Side-chain replacements in a minibinder for a DUF971 protein

The surface this binder covers is a patch of strands on a DUF971 domain-containing protein from Myxococcia. Valine, isoleucine, proline and tyrosine make the patch largely nonpolar, while nearby loops and a helix offer charged side chains and exposed backbone. Every structure and outcome described here is a computational prediction, and none comes from an assay.

Target sequence: MRKDEGQLPSKIEQRDARTLSIIWADGIESLIDVRALRLACGCANCVDEWSGDALLAPHSVPSDIAPVGIQSVGRYAIQIDWSDGHSTGIYPFERLRKLADDGLLEAQATKTDGLTNGAS

Starting binder, 76 residues: QNIYELFRERFPGASEDVRVNGMDFLDFLVDLAKLGMSIREIRKYGRIIIEEYRDEPEVMRAMMEILDMFIDYLRQ

The binder meets the target mainly through its second and third helices. Each design is made from, and compared with, the best one so far, called the parent.

1. Q: What happens with E41→Q, which removes a negative charge from the binder's third helix? A: The prediction is about level, and the parent stays. E41 only grazes target A44. Glutamine rests against it more fully, and binder R40 picks up contact with target W50, but these additions bring no clear benefit.

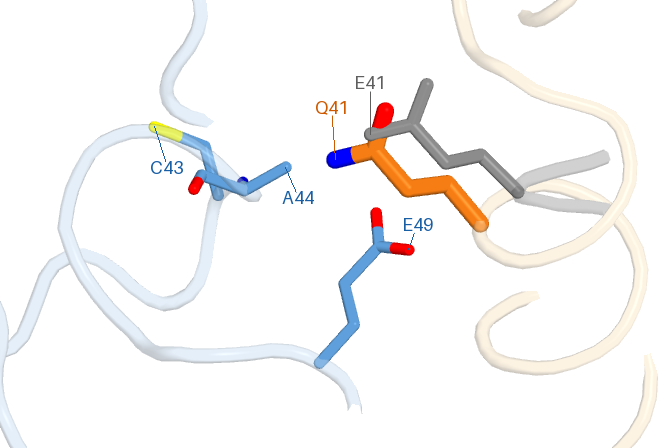
E41→Q, with the old side chain in gray, the new one in orange, and target C43, A44 and E49 in blue. The close-ups each come from a single predicted structure, whose polar contacts are dashed; some don't hold up in repeat predictions, and the text doesn't count them.

2. Q: How does the binder fare with F28→M in its second helix? A: The modelled interaction gets much weaker, so F28 remains. Its ring lies against target V73 and Y76. With methionine, the binder cannot be placed reliably, leaving the new contacts unknown. A flexible nonpolar chain seems a poor substitute for a broad, rigid ring here.

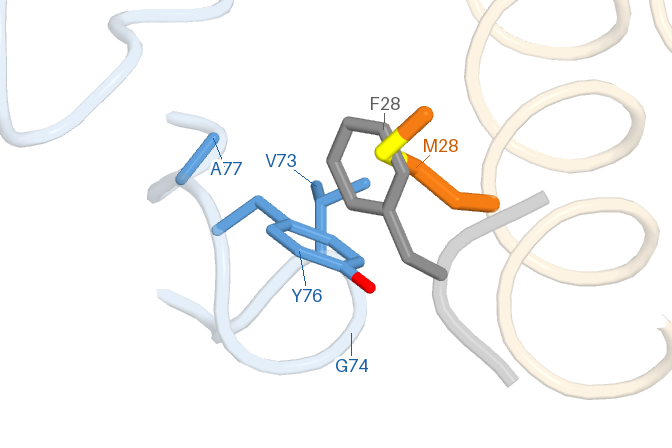
F28→M beside target V73, G74, Y76 and A77.

3. Q: One turn along, what comes of D31→N, an amide for an acid? A: This design comes out behind in the prediction and is dropped. D31 touches target V73 and hydrogen-bonds to the backbone of target G74. The asparagine design yields no dependable arrangement, so we can only infer that the charged carboxylate is a better partner for that backbone.

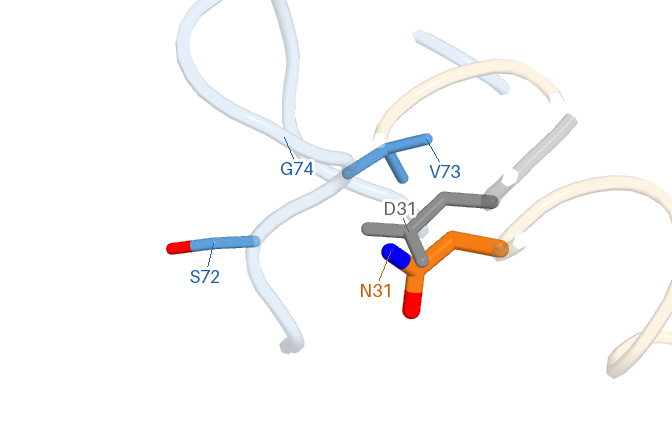
D31→N with target S72, V73 and G74.

4. Q: What does E52→M do in the third helix? A: The modelled interaction gets stronger, and this design becomes the parent. E52 sits against target E94, bringing like charges together. Methionine keeps that contact without the charge, reaches target D4 and makes a backbone hydrogen bond to target K3. Salt bridges also appear from binder D24 to target R2 and from binder D55 to target K3. Relief of repulsion may help in this parent, but so may the new ties to the target's N-terminal segment.

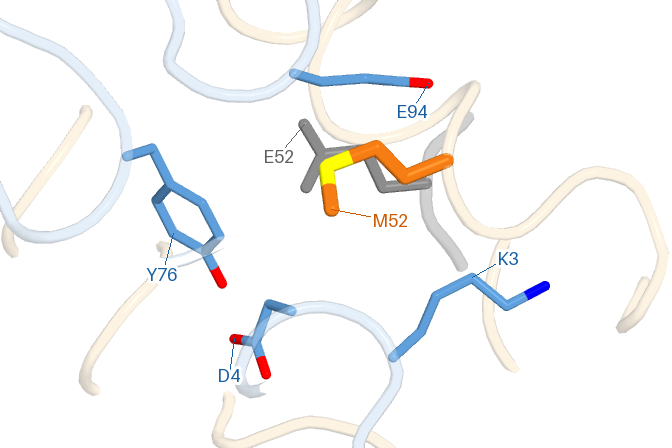
E52→M among target K3, D4, Y76 and E94.

5. Q: What follows from shortening an acid in the first helix, E5→D? A: The predicted interaction is essentially unchanged, and E5 stays. Neither residue keeps up any contact with the target. The salt bridge from binder D24 to target R2 disappears without evident cost.

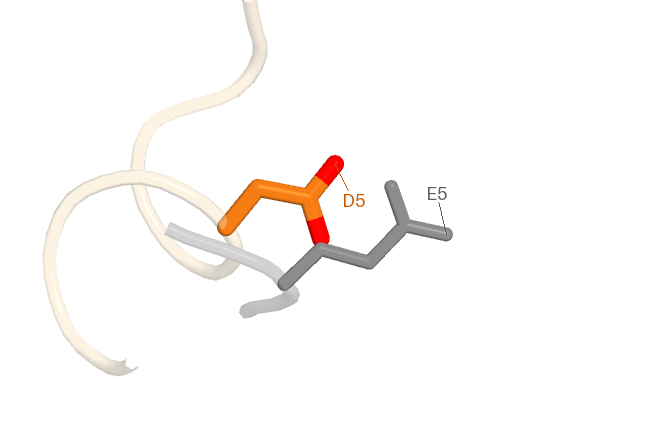
E5→D, with no target residue near enough to draw.

6. Q: How does F28→V, a branched side chain for a ring, turn out? A: It falls far behind in the prediction and is set aside. No trustworthy model of the complex emerges. Valine is probably too short to cover target V73 and Y76 as phenylalanine does, and it is also less suited to a helix.

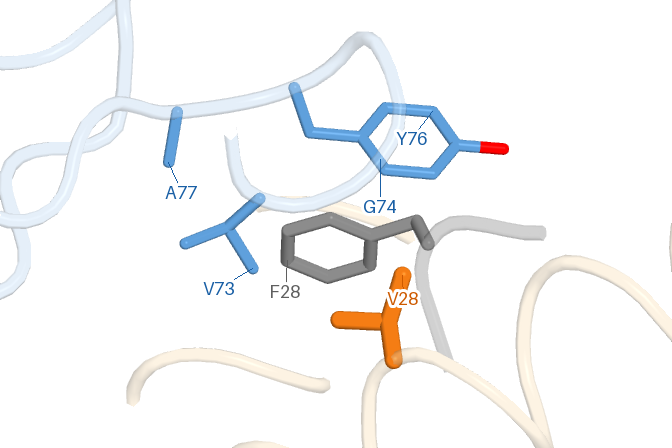
F28→V beside target V73, G74, Y76 and A77.

7. Q: What about two replacements together, V20→E in the second helix and M37→F in the following loop? A: The pair comes out ahead in the prediction, and both carry into the new parent. Position 20 stays marginal, brushing target R2 and Y76 as valine and target M1 and R2 as glutamate. M37 scarcely reaches target I90, whereas F37 settles against Q79, T88 and I90. Elsewhere, binder D24 gains contact with target R2 and Y76, and binder Y53 hydrogen-bonds to Y76. Binder L35, I48 and M52 lose touch with target V73, P92 and D4, respectively. The ring's wider coverage is a plausible cause, but neither replacement is tested alone.

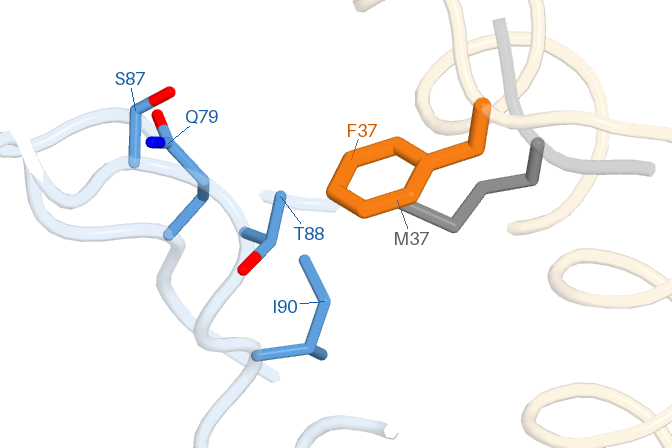
M37→F with target Q79, S87, T88 and I90.

8. Q: In this parent, what is the effect of M52→E, which restores the original glutamate? A: The two designs are about even in the prediction, and M52 is retained. Glutamate again puts its charge near target E94, and binder D24 loses some packing with target R2, but the backbone hydrogen bond to target K3 survives. Repulsion alone is therefore an incomplete explanation of design 4. The value of methionine apparently depends on the rest of the interface.

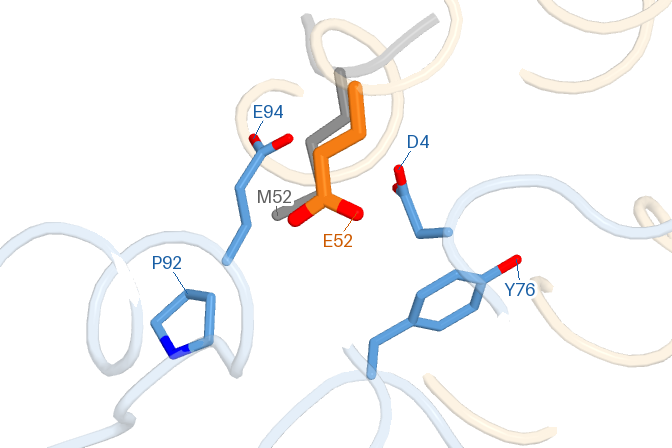
M52→E among target D4, Y76, P92 and E94.

9. Q: Where does Y45→A, trimming a third-helix ring to a methyl group, leave the design? A: The modelled interaction holds roughly steady, and the parent keeps Y45. Tyrosine leans on target I90, while alanine has no lasting partner. New contacts from binder L35 to target Q71 and from binder K44 to target A44 may offset the loss.

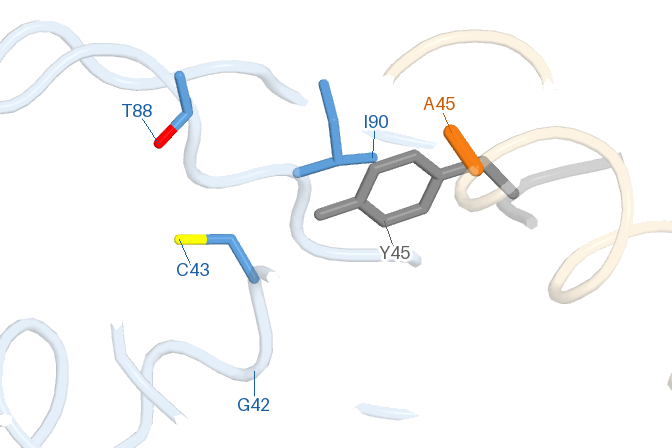
Y45→A near target G42, C43, T88 and I90.

10. Q: What results from the polar replacement F28→N? A: The modelled interaction becomes far weaker, and the design is discarded. Its placement is too uncertain to read contacts from. Asparagine offers little nonpolar surface to target V73 and Y76, but since methionine and valine also fare badly, the size and shape of phenylalanine probably matter as well.

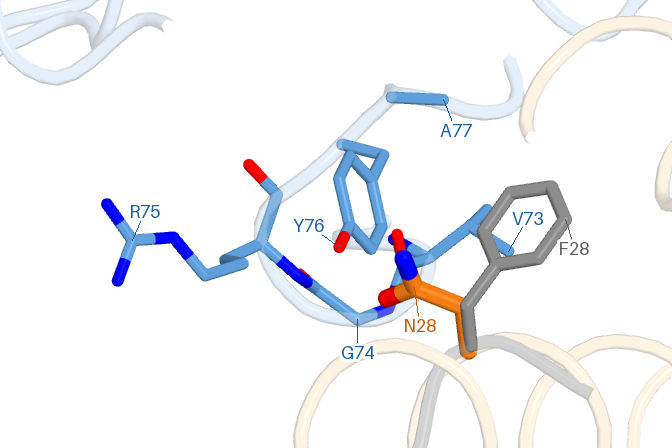
F28→N laid onto the earlier design's pose, with target V73, G74, R75, Y76 and A77.

11. Q: What happens with E56→G, in the loop after the third helix? A: The prediction puts it behind the parent, so E56 stays. Glutamate makes glancing contact with target K3, and glycine makes none that persists. Binder D24 also loses packing with target R2. Removing a negative charge near the lysine may cost some attraction, and glycine may loosen the loop.

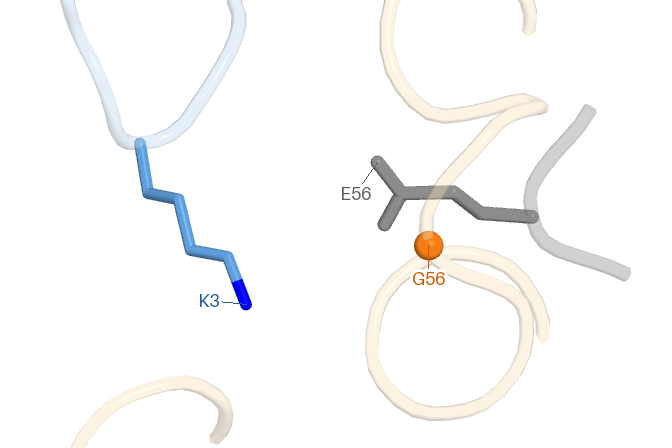
E56→G with target K3.

12. Q: How does D31→F, a ring for an acid in the second helix, compare? A: It comes out far behind in the prediction and is not kept. Phenylalanine still touches target V73 and reaches Q79, but the hydrogen bond to the target's G74 backbone is gone and the binder shifts. Binder N21, F25 and L35 find new contacts with target R75, Y76 and I90, respectively, while binder D24 loses its salt bridge to R2 and its packing against R2 and R75. Together with design 3, this suggests that aspartate helps hold the helix in register.

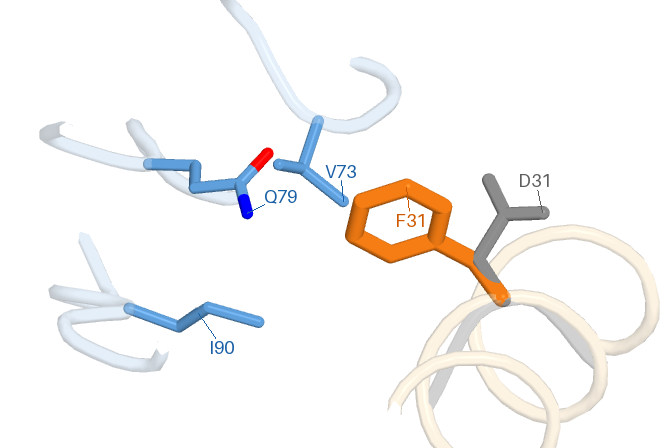
D31→F with target V73, Q79 and I90, the old binder laid onto the new pose.

13. Q: What comes of exchanging one aromatic for another in the third helix, Y53→W? A: The modelled interaction gets weaker, and Y53 remains. Tyrosine lies against target K3 and Y76 and hydrogen-bonds to Y76. Tryptophan contacts target R2 and K3, giving up both links to Y76. Binder F25 now touches that tyrosine, but this apparently does not make up for the lost hydroxyl and fit.

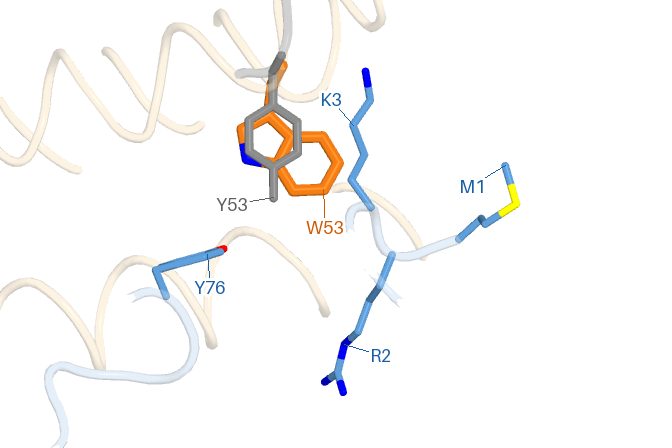
Y53→W among target M1, R2, K3 and Y76.

14. Q: What does I49→M, one nonpolar residue for another in the same helix, bring? A: A much weaker modelled interaction, so the parent stands. Both side chains rest on target Y76 and P92, and the local contacts do not explain so large a drop. Farther off, binder D24 loses its hold on target R2 and binder Y53 its packing with Y76, while binder N21 and Y45 gain target M1 and C43, respectively. Isoleucine's branched shape may support the surrounding interface.

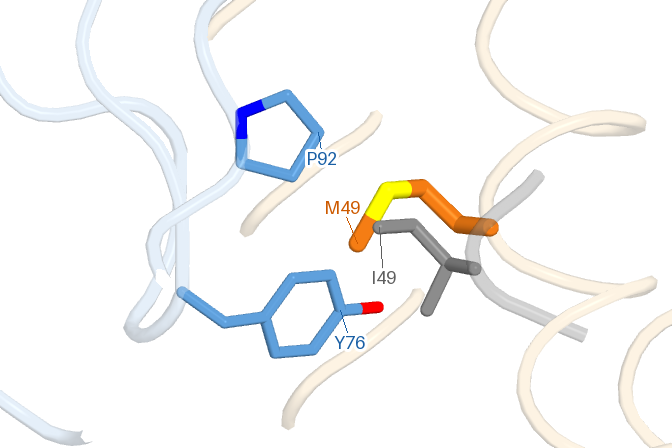
I49→M against target Y76 and P92.

15. Q: How does the third helix take K44→Q, a neutral amide for a positive charge? A: The prediction hardly moves, and the replacement is not carried forward. Lysine hydrogen-bonds to the backbone of target G42 and lies along target E49. Glutamine only skims target A44, while binder Y45 gains contact with target C43. Lysine's contacts seem either modest in value or readily offset.

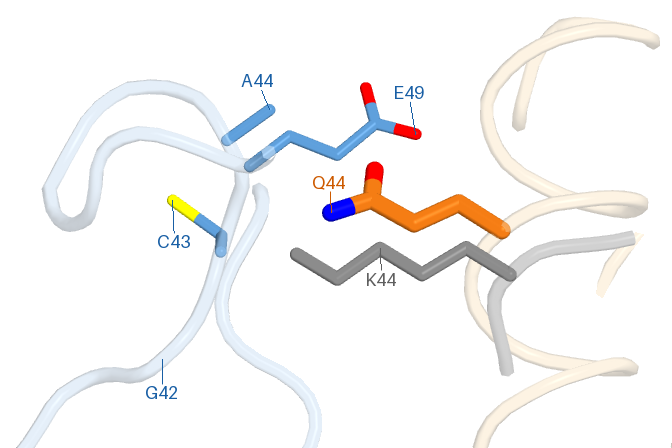
K44→Q near target G42, C43, A44 and E49.

16. Q: And how does it take K44→Y, a ring at the same position? A: The modelled interaction gets stronger, making this design the parent. Tyrosine keeps the hydrogen bond to the target's G42 backbone and the contact with E49, and adds packing against target C43 and A44. Binder F28, L35 and Y45 also gain target I90, Q71 and C43, respectively. The likely advantage over lysine and glutamine is that tyrosine both bonds to this target loop and covers it with a flat surface.

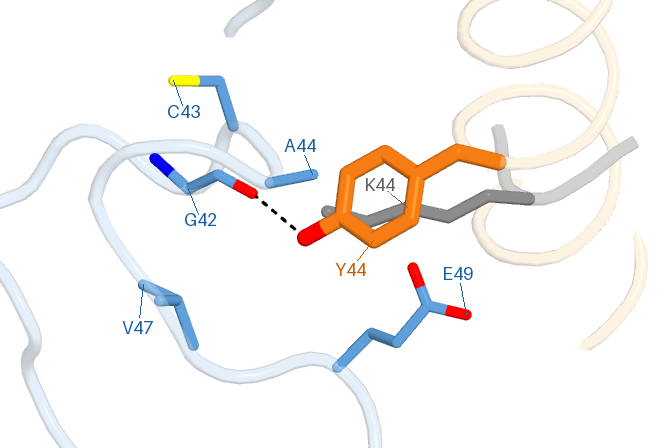
K44→Y with target G42, C43, A44, V47 and E49.

Design 16 is the best overall, carrying V20→E, M37→F, K44→Y and E52→M. It comes out far ahead of the start in the prediction, and its interface is modelled with confidence.

Final sequence: QNIYELFRERFPGASEDVRENGMDFLDFLVDLAKLGFSIREIRYYGRIIIEMYRDEPEVMRAMMEILDMFIDYLRQ

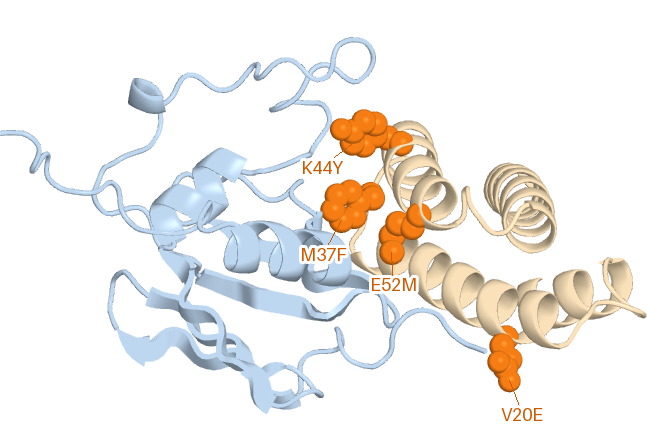
The whole final complex, with the target in pale blue, the binder in pale orange, and side chains that differ from the start as orange spheres.

What, then, does this target want from a binder? At the centre, the predictions favor closely fitted nonpolar shapes: phenylalanine at binder position 28 over target V73, Y76 and I90, and isoleucine at 49 against target Y76 and P92. Beside these they favor specific hydrogen bonds, from aspartate at 31 to the target's G74 backbone and from tyrosine at 53 to target Y76.

Around that centre, they favor tyrosine at binder position 44 on the target's G42 to A44 loop. Phenylalanine at 37 extends the coverage, though its benefit is seen only together with E20. Acidic residues suit the target's basic edge: in the final model, binder E56 forms a salt bridge with K3, and binder D24, never itself replaced, pairs with R2 and R75. Binder position 45 tolerates alanine, and methionine at 52 leads glutamate in only one of two settings.

The predictions argue against giving up the ring at 28, exchanging the aspartate at 31, enlarging Y53 to tryptophan or putting glycine at 56. They also caution against treating nonpolar residues as interchangeable, since methionine at either 28 or 49 makes the modelled interaction much weaker.